# Fitting a nanobody to a strand of a DUF3768 protein

The surface this nanobody covered had three parts: a beta strand, a neighboring patch of helices and a short loop. They belong to the target, a DUF3768 domain-containing protein from Sphingomonadaceae.

Target sequence: MTSTISRIAELNDRVRLGLDRNARIVMTATCLATLAGGDRIVSEAVAQAAVLAAVRRYEFKPDDGPKRNYGQFELEGHIVCFRIDYYDPSLEWGSEDPADAAVTVRVLTIMLPCDD

Starting nanobody: QGQLVESGGGLVQPGGSLRLSCADAGSSSNVIERGWYRQAPGKERELVARIDNAGSISYADFVKGRFTISRDNAKSTLYLQMNSLKPEDTAMYYCAKLVLTPLGLFLEYWGQGTRVTVSA

Folding the sequences together gives this model.
């Protein structure tokens, strides 16, 4: 019924799981600084690893939408979210077809809700 | 405290010019790209112009030769020369930079923006 949506969700999962070599994983500087200032997370490298692990383990809720392109979770007492955007290979324009990996570069942005 | 500070916005008549500046008080190491973005009320933020560390420049189609991005590495400042301004250019203009970390993550930094208003 919605095989295009299912394909998009599959490609989005590959990015979230670190399986898409052409994707960009982006974090806002404010998100990193906020997380790196916590009690358990004492460096930017540890904060990056912790956020990536949390994104990888994210369990989508029923109302997150069928494309699996947005999620929100708590980490170290802060709300963190991620969003996947679809670009052409030059990163200048939106993708012509997000269901076609050959013409799409996915950018997963990790941020605080105020960054969105 | 933010590392990017925009200036040079203001009110201008159609056909006028403005020069935006973005001072970067932070480290310039591993900056791979700098750019200008804009956001009009009720619209999504959109790319205006970007320049990478090799000097390659890209402009959005709506620029149509009216704007020029440039940088002064000695002053750590990015510029946007905006000519032939139209009411459609009215927006908050943001400076941004993209930094590649040793772990391979991209960090994006944003300024607080400078307002440009082109009166009809």
């Amino acid at each position: 019924m919605t095989s295009t949506i299912s394909r998009i969700a599959e490609l989005n999962d590959r990015v979230r799981l670190g399986l898409d070599r052409n994707a960009r994983i982006v974090m806002t500087a404010t998100c990193l600084a906020t997380l790196a200032g916590g009690d358990r997370i004492v460096s930017e490298a540890v904060a990056q690893a912790a956020v990536l692990a949390a994104v990888r383990r994210y369990e989508f809720k029923p109302d997150d939408g069928p494309k699996r392109n947005y999620g929100q979770f708590e980490l170290e007492g802060h709300i963190v979210c991620f969003r996947i955007d679809y670009y052409d290979p030059s990163l200048e324009w939106g993708s012509e077809d997000p269901a076609d990996a050959a013409v799409t570069v996915r950018v997963l942005t990790i941020m605080l809700p105020c960054d969105d | 405290q933010g590392q990017l500070v925009e200036s040079g916005g203001g009110l201008v008549q159609p056909g006028g010019s403005l020069r935006l500046s973005c001072a970067d008080a932070g480290s310039s190491s591993n900056v791979i790209e700098r750019g200008w973005y804009r956001q009009a009320p009720g619209k999504e933020r959109e790319l205006v112009a970007r320049i990478d560390n090799a000097g390659s420049i890209s402009y959005a189609d709506f620029v149509k030769g009216r704007f020029t991005i440039s940088r002064d590495n000695a002053k750590s400042t990015l510029y946007l020369q905006m000519n032939s301004l139209k009411p459609e250019d009215t927006a908050m203009y943001y400076c941004a930079k993209l930094v590649l970390t040793p772990l391979g993550l991209f960090l994006e930094y944003w300024g607080q923006g400078t307002r440009v208003t082109v009166s009809a």

Every structure and binding verdict here was computed, and none was measured. Residues are numbered sequentially along each chain, without an antibody scheme.

In the starting model, the nanobody's third binding loop, CDR3, paired its backbone with the target strand from Arg24 to Thr28 and reached across to the helices. CDR2 and the framework met the target loop around Glu92. Each variant was built from, and compared with, the best design so far: the incumbent.

## 1. Positions 105 and 106

With threonine in place of Leu105 and proline in place of Phe106, predicted binding was impaired. Leu105 had rested against target Ile25, Met27 and Gln48, while Phe106 made backbone hydrogen bonds with Ile25 and Met27. The variant could not be placed reliably. Proline lacks the backbone NH used in strand pairing, which may have hurt, as may the smaller threonine.

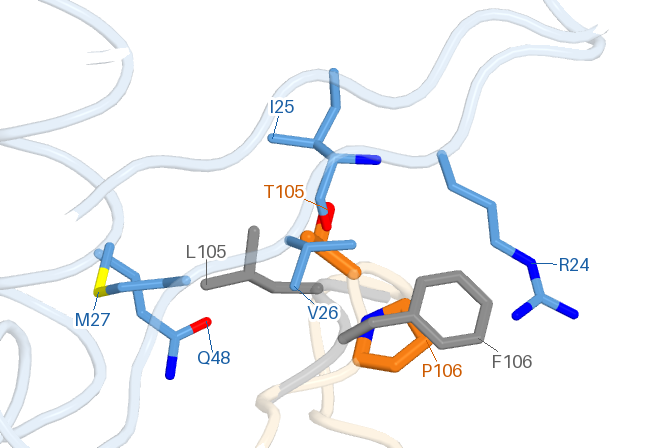
Thr105 and Pro106 overlaid on the earlier pose near target Ile25, Met27 and Gln48, with old side chains gray, new ones orange and target residues blue. Here and below, any dashes link polar atoms that lie close in one sampled model; the text goes by what most predictions agree on, which may be fewer bonds.

## 2. Position 107

With aspartate in place of Leu107, the modeled interaction was undermined. Leucine had nestled against target Met27 and Leu32. No dependable pose emerged, but burying a charge against these greasy side chains would probably be costly.

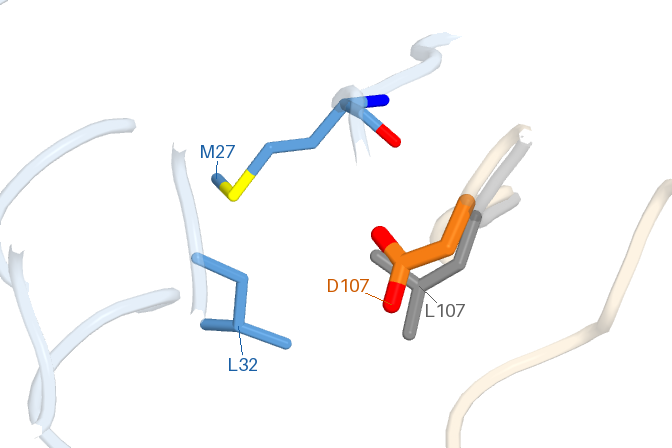
Aspartate in place of Leu107, overlaid on the earlier pose beside target Met27 and Leu32.

## 3. Position 107

Our model estimated that tyrosine in place of Leu107 diminished binding. Its placement was uncertain, but the rigid ring may have fitted poorly where leucine met target Met27 and Leu32.

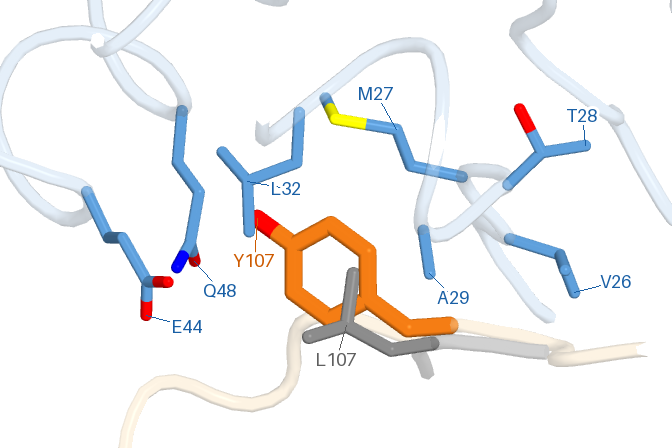
Tyrosine in place of Leu107, overlaid near target Met27, Leu32 and Gln48.

## 4. Positions 98 and 107

Predicted binding suffered with tryptophan in place of both Leu98 and Leu107. Leu98 had only grazed target Arg24, whereas Leu107 sat against Met27 and Leu32. Crowding was plausible, although the pose was unreliable and neither swap could be blamed alone.

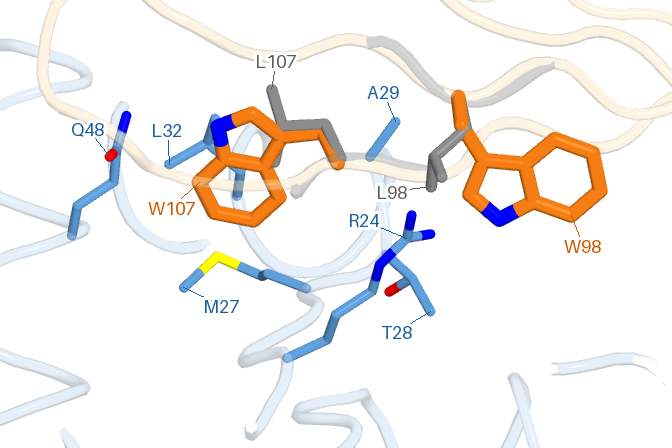
Trp98 and Trp107 overlaid near target Arg24, Met27 and Leu32.

## 5. Positions 98, 101 and 106

With tryptophan in place of Leu98, tyrosine in place of Thr101 and leucine in place of Phe106, the computed interaction was weakened. Thr101 had hydrogen-bonded to target Gln48, and Phe106 had lain against Arg24 and Val26. Either contact may have suffered, but no trustworthy pose showed how.

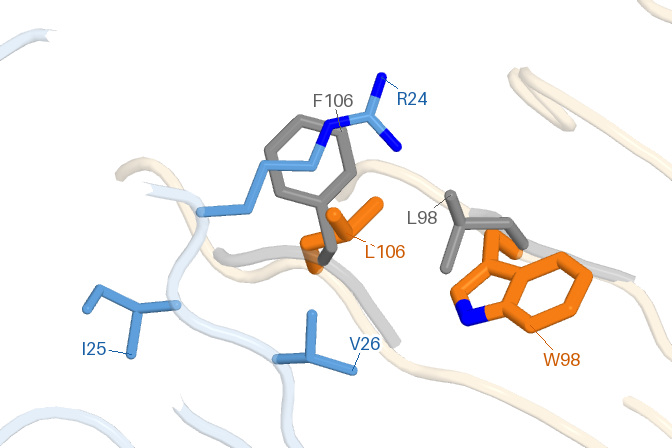
Trp98 and Leu106 overlaid near target Arg24, Ile25 and Val26.

## 6. Positions 106 and 107

Our model estimated that glutamate in place of Phe106, with methionine in place of Leu107, boosted binding. This variant became the incumbent. Glu106 kept the backbone pairing and the contacts with target Arg24 and Val26, and added a salt bridge to Arg24. Met107 touched Met27 and Leu32, as leucine had. The new charge pair seemed the likelier cause, though this variant did not isolate it.

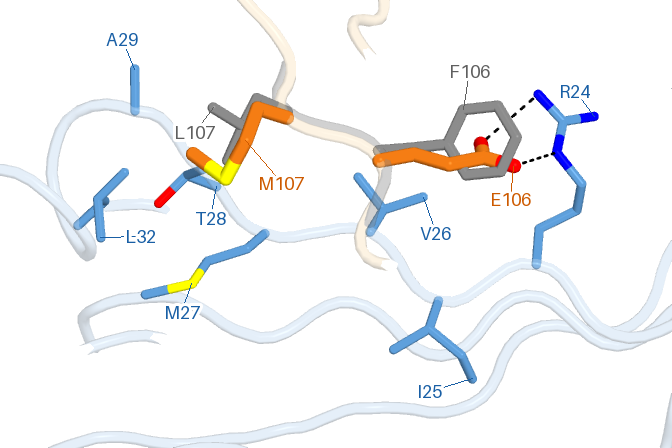
Glu106 and Met107 beside target Arg24, Val26, Met27 and Leu32.

## 7. Positions 50, 104 and 107

With threonine in place of Arg50, valine in place of Gly104 and tryptophan in place of Met107, predicted binding was severely impaired. Arg50 had hydrogen-bonded to the backbone of target Leu91, and Gly104 had brushed Ile25. The new arrangement was unclear, leaving a lost bond, a strained loop and excess bulk at 107 as possible causes.

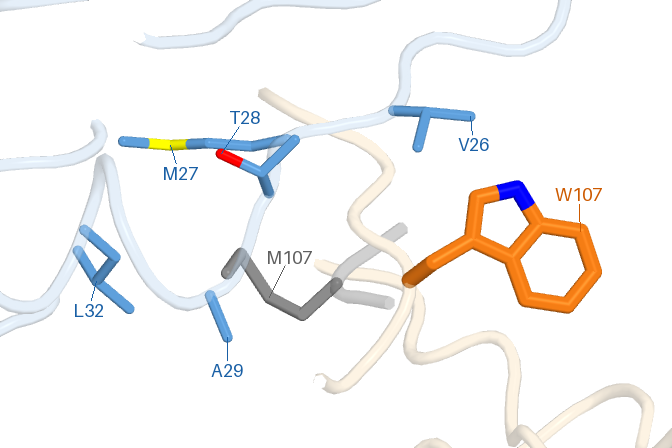
Tryptophan in place of Met107, overlaid near target Met27 and Leu32.

## 8. Positions 58, 59 and 105

With leucine in place of Ser58, valine in place of Tyr59 and phenylalanine in place of Leu105, the modeled interaction was badly undermined. Ser58 had hydrogen-bonded to target Glu92, which Tyr59 only skimmed, and Leu105 had sat among Ile25, Met27, Gln48 and Leu52. Losing serine's hydroxyl or crowding that patch may have mattered, but the new pose was uncertain.

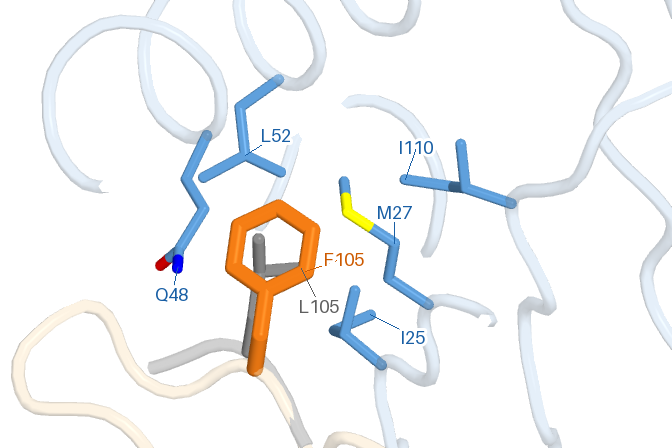
Phenylalanine in place of Leu105, near target Ile25, Met27, Gln48 and Leu52.

## 9. Position 105

Our model estimated that isoleucine in place of Leu105 strengthened binding, and the swap was carried forward. Isoleucine retained contact with target Met27, Gln48 and Leu52 but no longer leaned on Ile25. The contacts alone did not explain the gain. Its beta-branched shape may have suited an extended backbone.

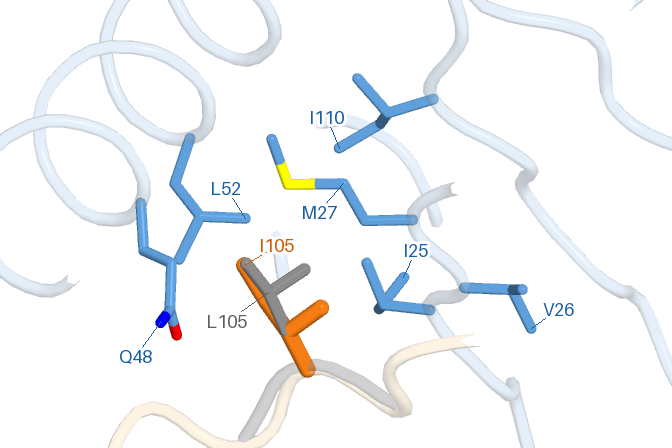
Isoleucine in place of Leu105, near target Ile25, Met27, Gln48 and Leu52.

## 10. Position 108

With leucine in place of Glu108, predicted binding was roughly preserved, so the incumbent stayed. Both residues touched target Val26 and made backbone hydrogen bonds with Met27 and Ala29. Leucine also reached Thr28, to no clear benefit.

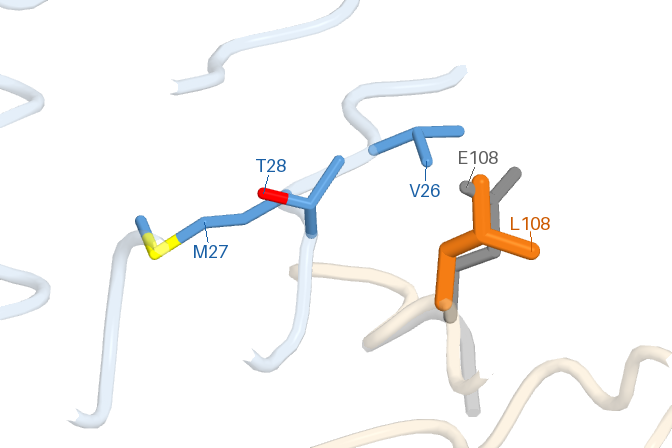
Leucine in place of Glu108, beside target Val26, Met27 and Thr28.

## 11. Positions 58, 59 and 108

With threonine in place of Ser58, serine in place of Tyr59 and leucine in place of Glu108, the computed interaction was reinforced. All three entered the incumbent. Thr58 settled against target Glu92, which Ser58 had by then only grazed. Ser59 brushed it too, where tyrosine had lacked steady contact, and Leu108 again reached Thr28. Since Leu108 alone had been neutral, the gain probably involved the CDR2 swaps, possibly in combination with it.

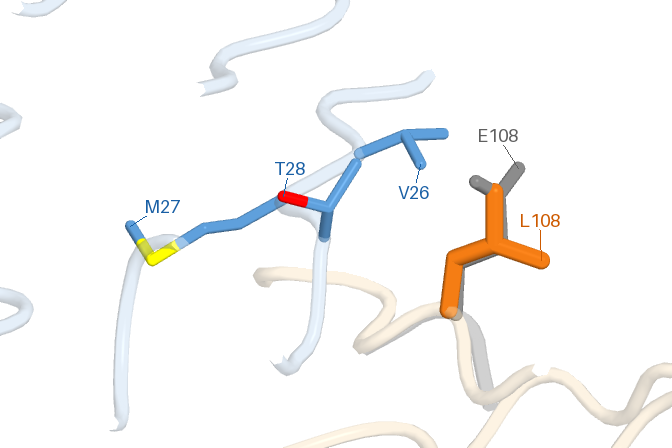
The Leu108 swap alongside target Val26, Met27 and Thr28.

## 12. Positions 50, 106 and 107

Our model estimated that isoleucine in place of Arg50, with tyrosine in place of both Glu106 and Met107, sharply diminished binding. No reliable pose emerged. The swaps removed the side chains bonding to target Arg24 and the Ser90 and Leu91 backbone, and put a ring at 107 again. Any of these could have contributed.

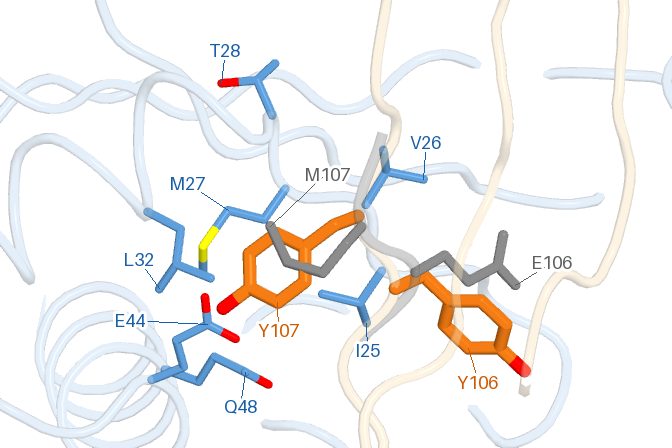
Tyr106 and Tyr107 overlaid near target Val26, Met27 and Leu32.

## 13. Position 106

Predicted binding with phenylalanine in place of Glu106 was greatly impaired. The ring lay against target Arg24, Ile25 and Val26, and the backbone pairing survived, but the salt bridge was gone. This single swap suggested that matching Arg24's charge was worth much more than extra nonpolar contact.

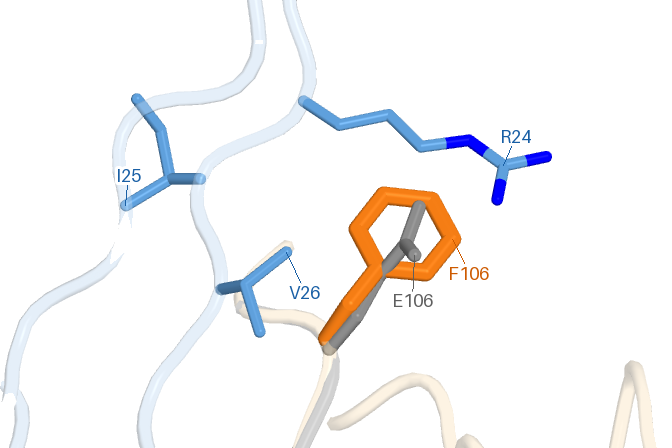
Phenylalanine in place of Glu106, beside target Arg24, Ile25 and Val26.

## 14. Position 50

With methionine in place of Arg50, the modeled interaction was severely undermined. Arginine had rested on target Leu91 and hydrogen-bonded to the backbone of Ser90 and Leu91. Methionine, whose side chain cannot donate such bonds, held no lasting contact, which suggested that arginine anchored the nanobody to this loop.

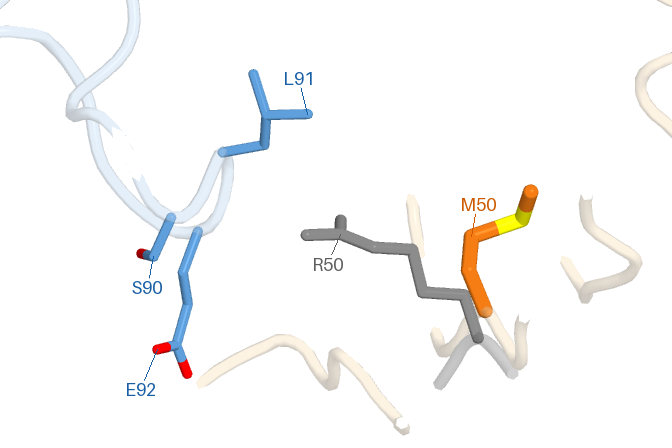
Methionine in place of Arg50, near target Ser90, Leu91 and Glu92.

## 15. Position 103

Our model estimated that serine in place of Leu103 reduced binding. Leucine had covered target Gln48 and Ala49, whereas serine scarcely reached Gln48. The nanobody's Thr101 also lost its hydrogen bond and packing with Gln48, so leucine probably helped hold this stretch against the helix.

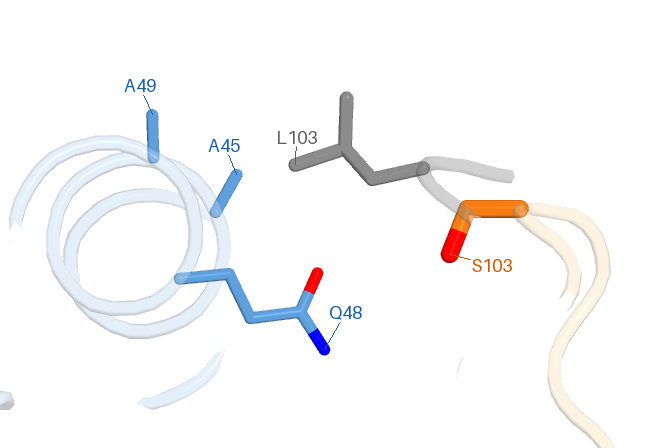
Serine in place of Leu103, near target Ala45, Gln48 and Ala49.

## 16. Position 107

With leucine in place of Met107, predicted binding was improved, and the starting residue rejoined the incumbent. Both side chains met target Met27 and Leu32, so the contacts did not distinguish them. Leucine may have had less flexibility to lose on binding.

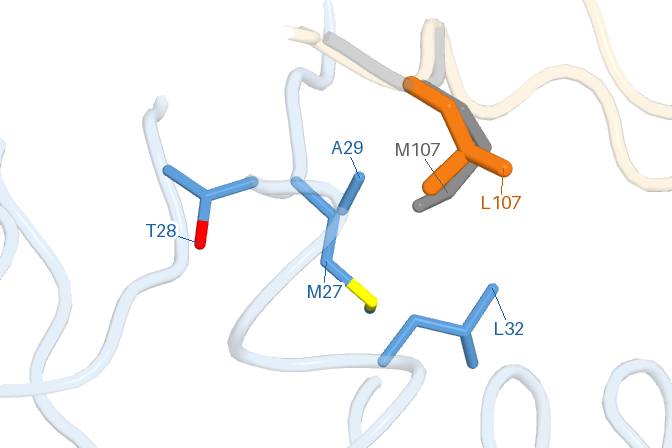
Leucine in place of Met107, beside target Met27 and Leu32.

## 17. Positions 106, 107 and 109

With aspartate in place of Glu106, tyrosine in place of Leu107 and glutamate in place of Tyr109, the computed interaction was heavily undermined. The variant had no dependable pose. Tyrosine at 107 had already fared poorly alone. The shorter aspartate may also have struggled to reach target Arg24, and Tyr109's ring was no longer there to cover Ala29.

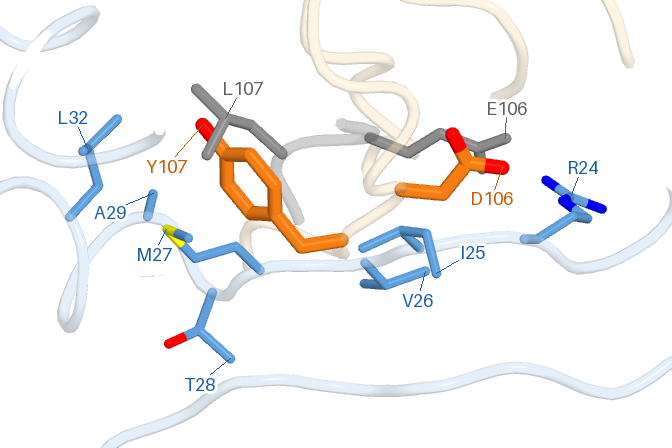
Asp106 and Tyr107 overlaid near target Arg24, Met27 and Leu32.

## The resulting design

Variant 16 ranked highest, with a confidently modeled interface and predicted binding far better than the start's. It differed from the start by Thr58, Ser59, Ile105, Glu106 and Leu108.

Final nanobody: QGQLVESGGGLVQPGGSLRLSCADAGSSSNVIERGWYRQAPGKERELVARIDNAGSITSADFVKGRFTISRDNAKSTLYLQMNSLKPEDTAMYYCAKLVLTPLGIELLYWGQGTRVTVSA

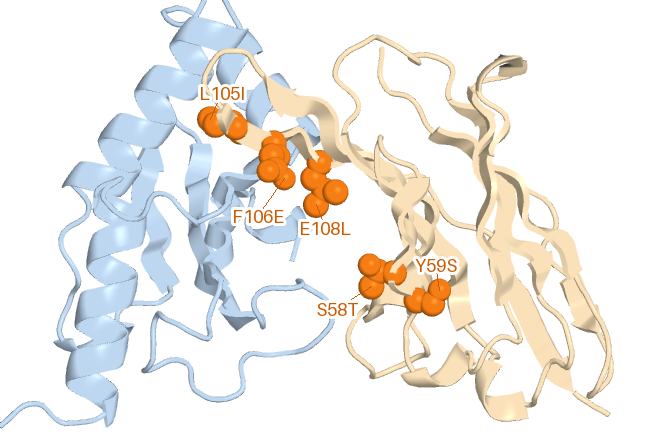
The final complex, with the target pale blue, the nanobody pale orange and side chains that differ from the start as orange spheres.

## What this target wants

The predictions favored a CDR3 that paired with the target's backbone through positions 106 and 108, with glutamate at 106 to meet target Arg24. Around it, they favored medium-sized aliphatic side chains: leucine at 103 against the helix, isoleucine at 105 by target Met27 and Leu52, and leucine at 107 by Met27 and Leu32. Position 108 accepted glutamate or leucine. At the target loop, they favored Arg50 as a hydrogen-bond donor, while Thr58 and Ser59 were supported only as part of a group.

The swaps to avoid, by these predictions, were aspartate or an aromatic ring at 107, a small polar residue at 103, and nonpolar replacements for Arg50 or Glu106.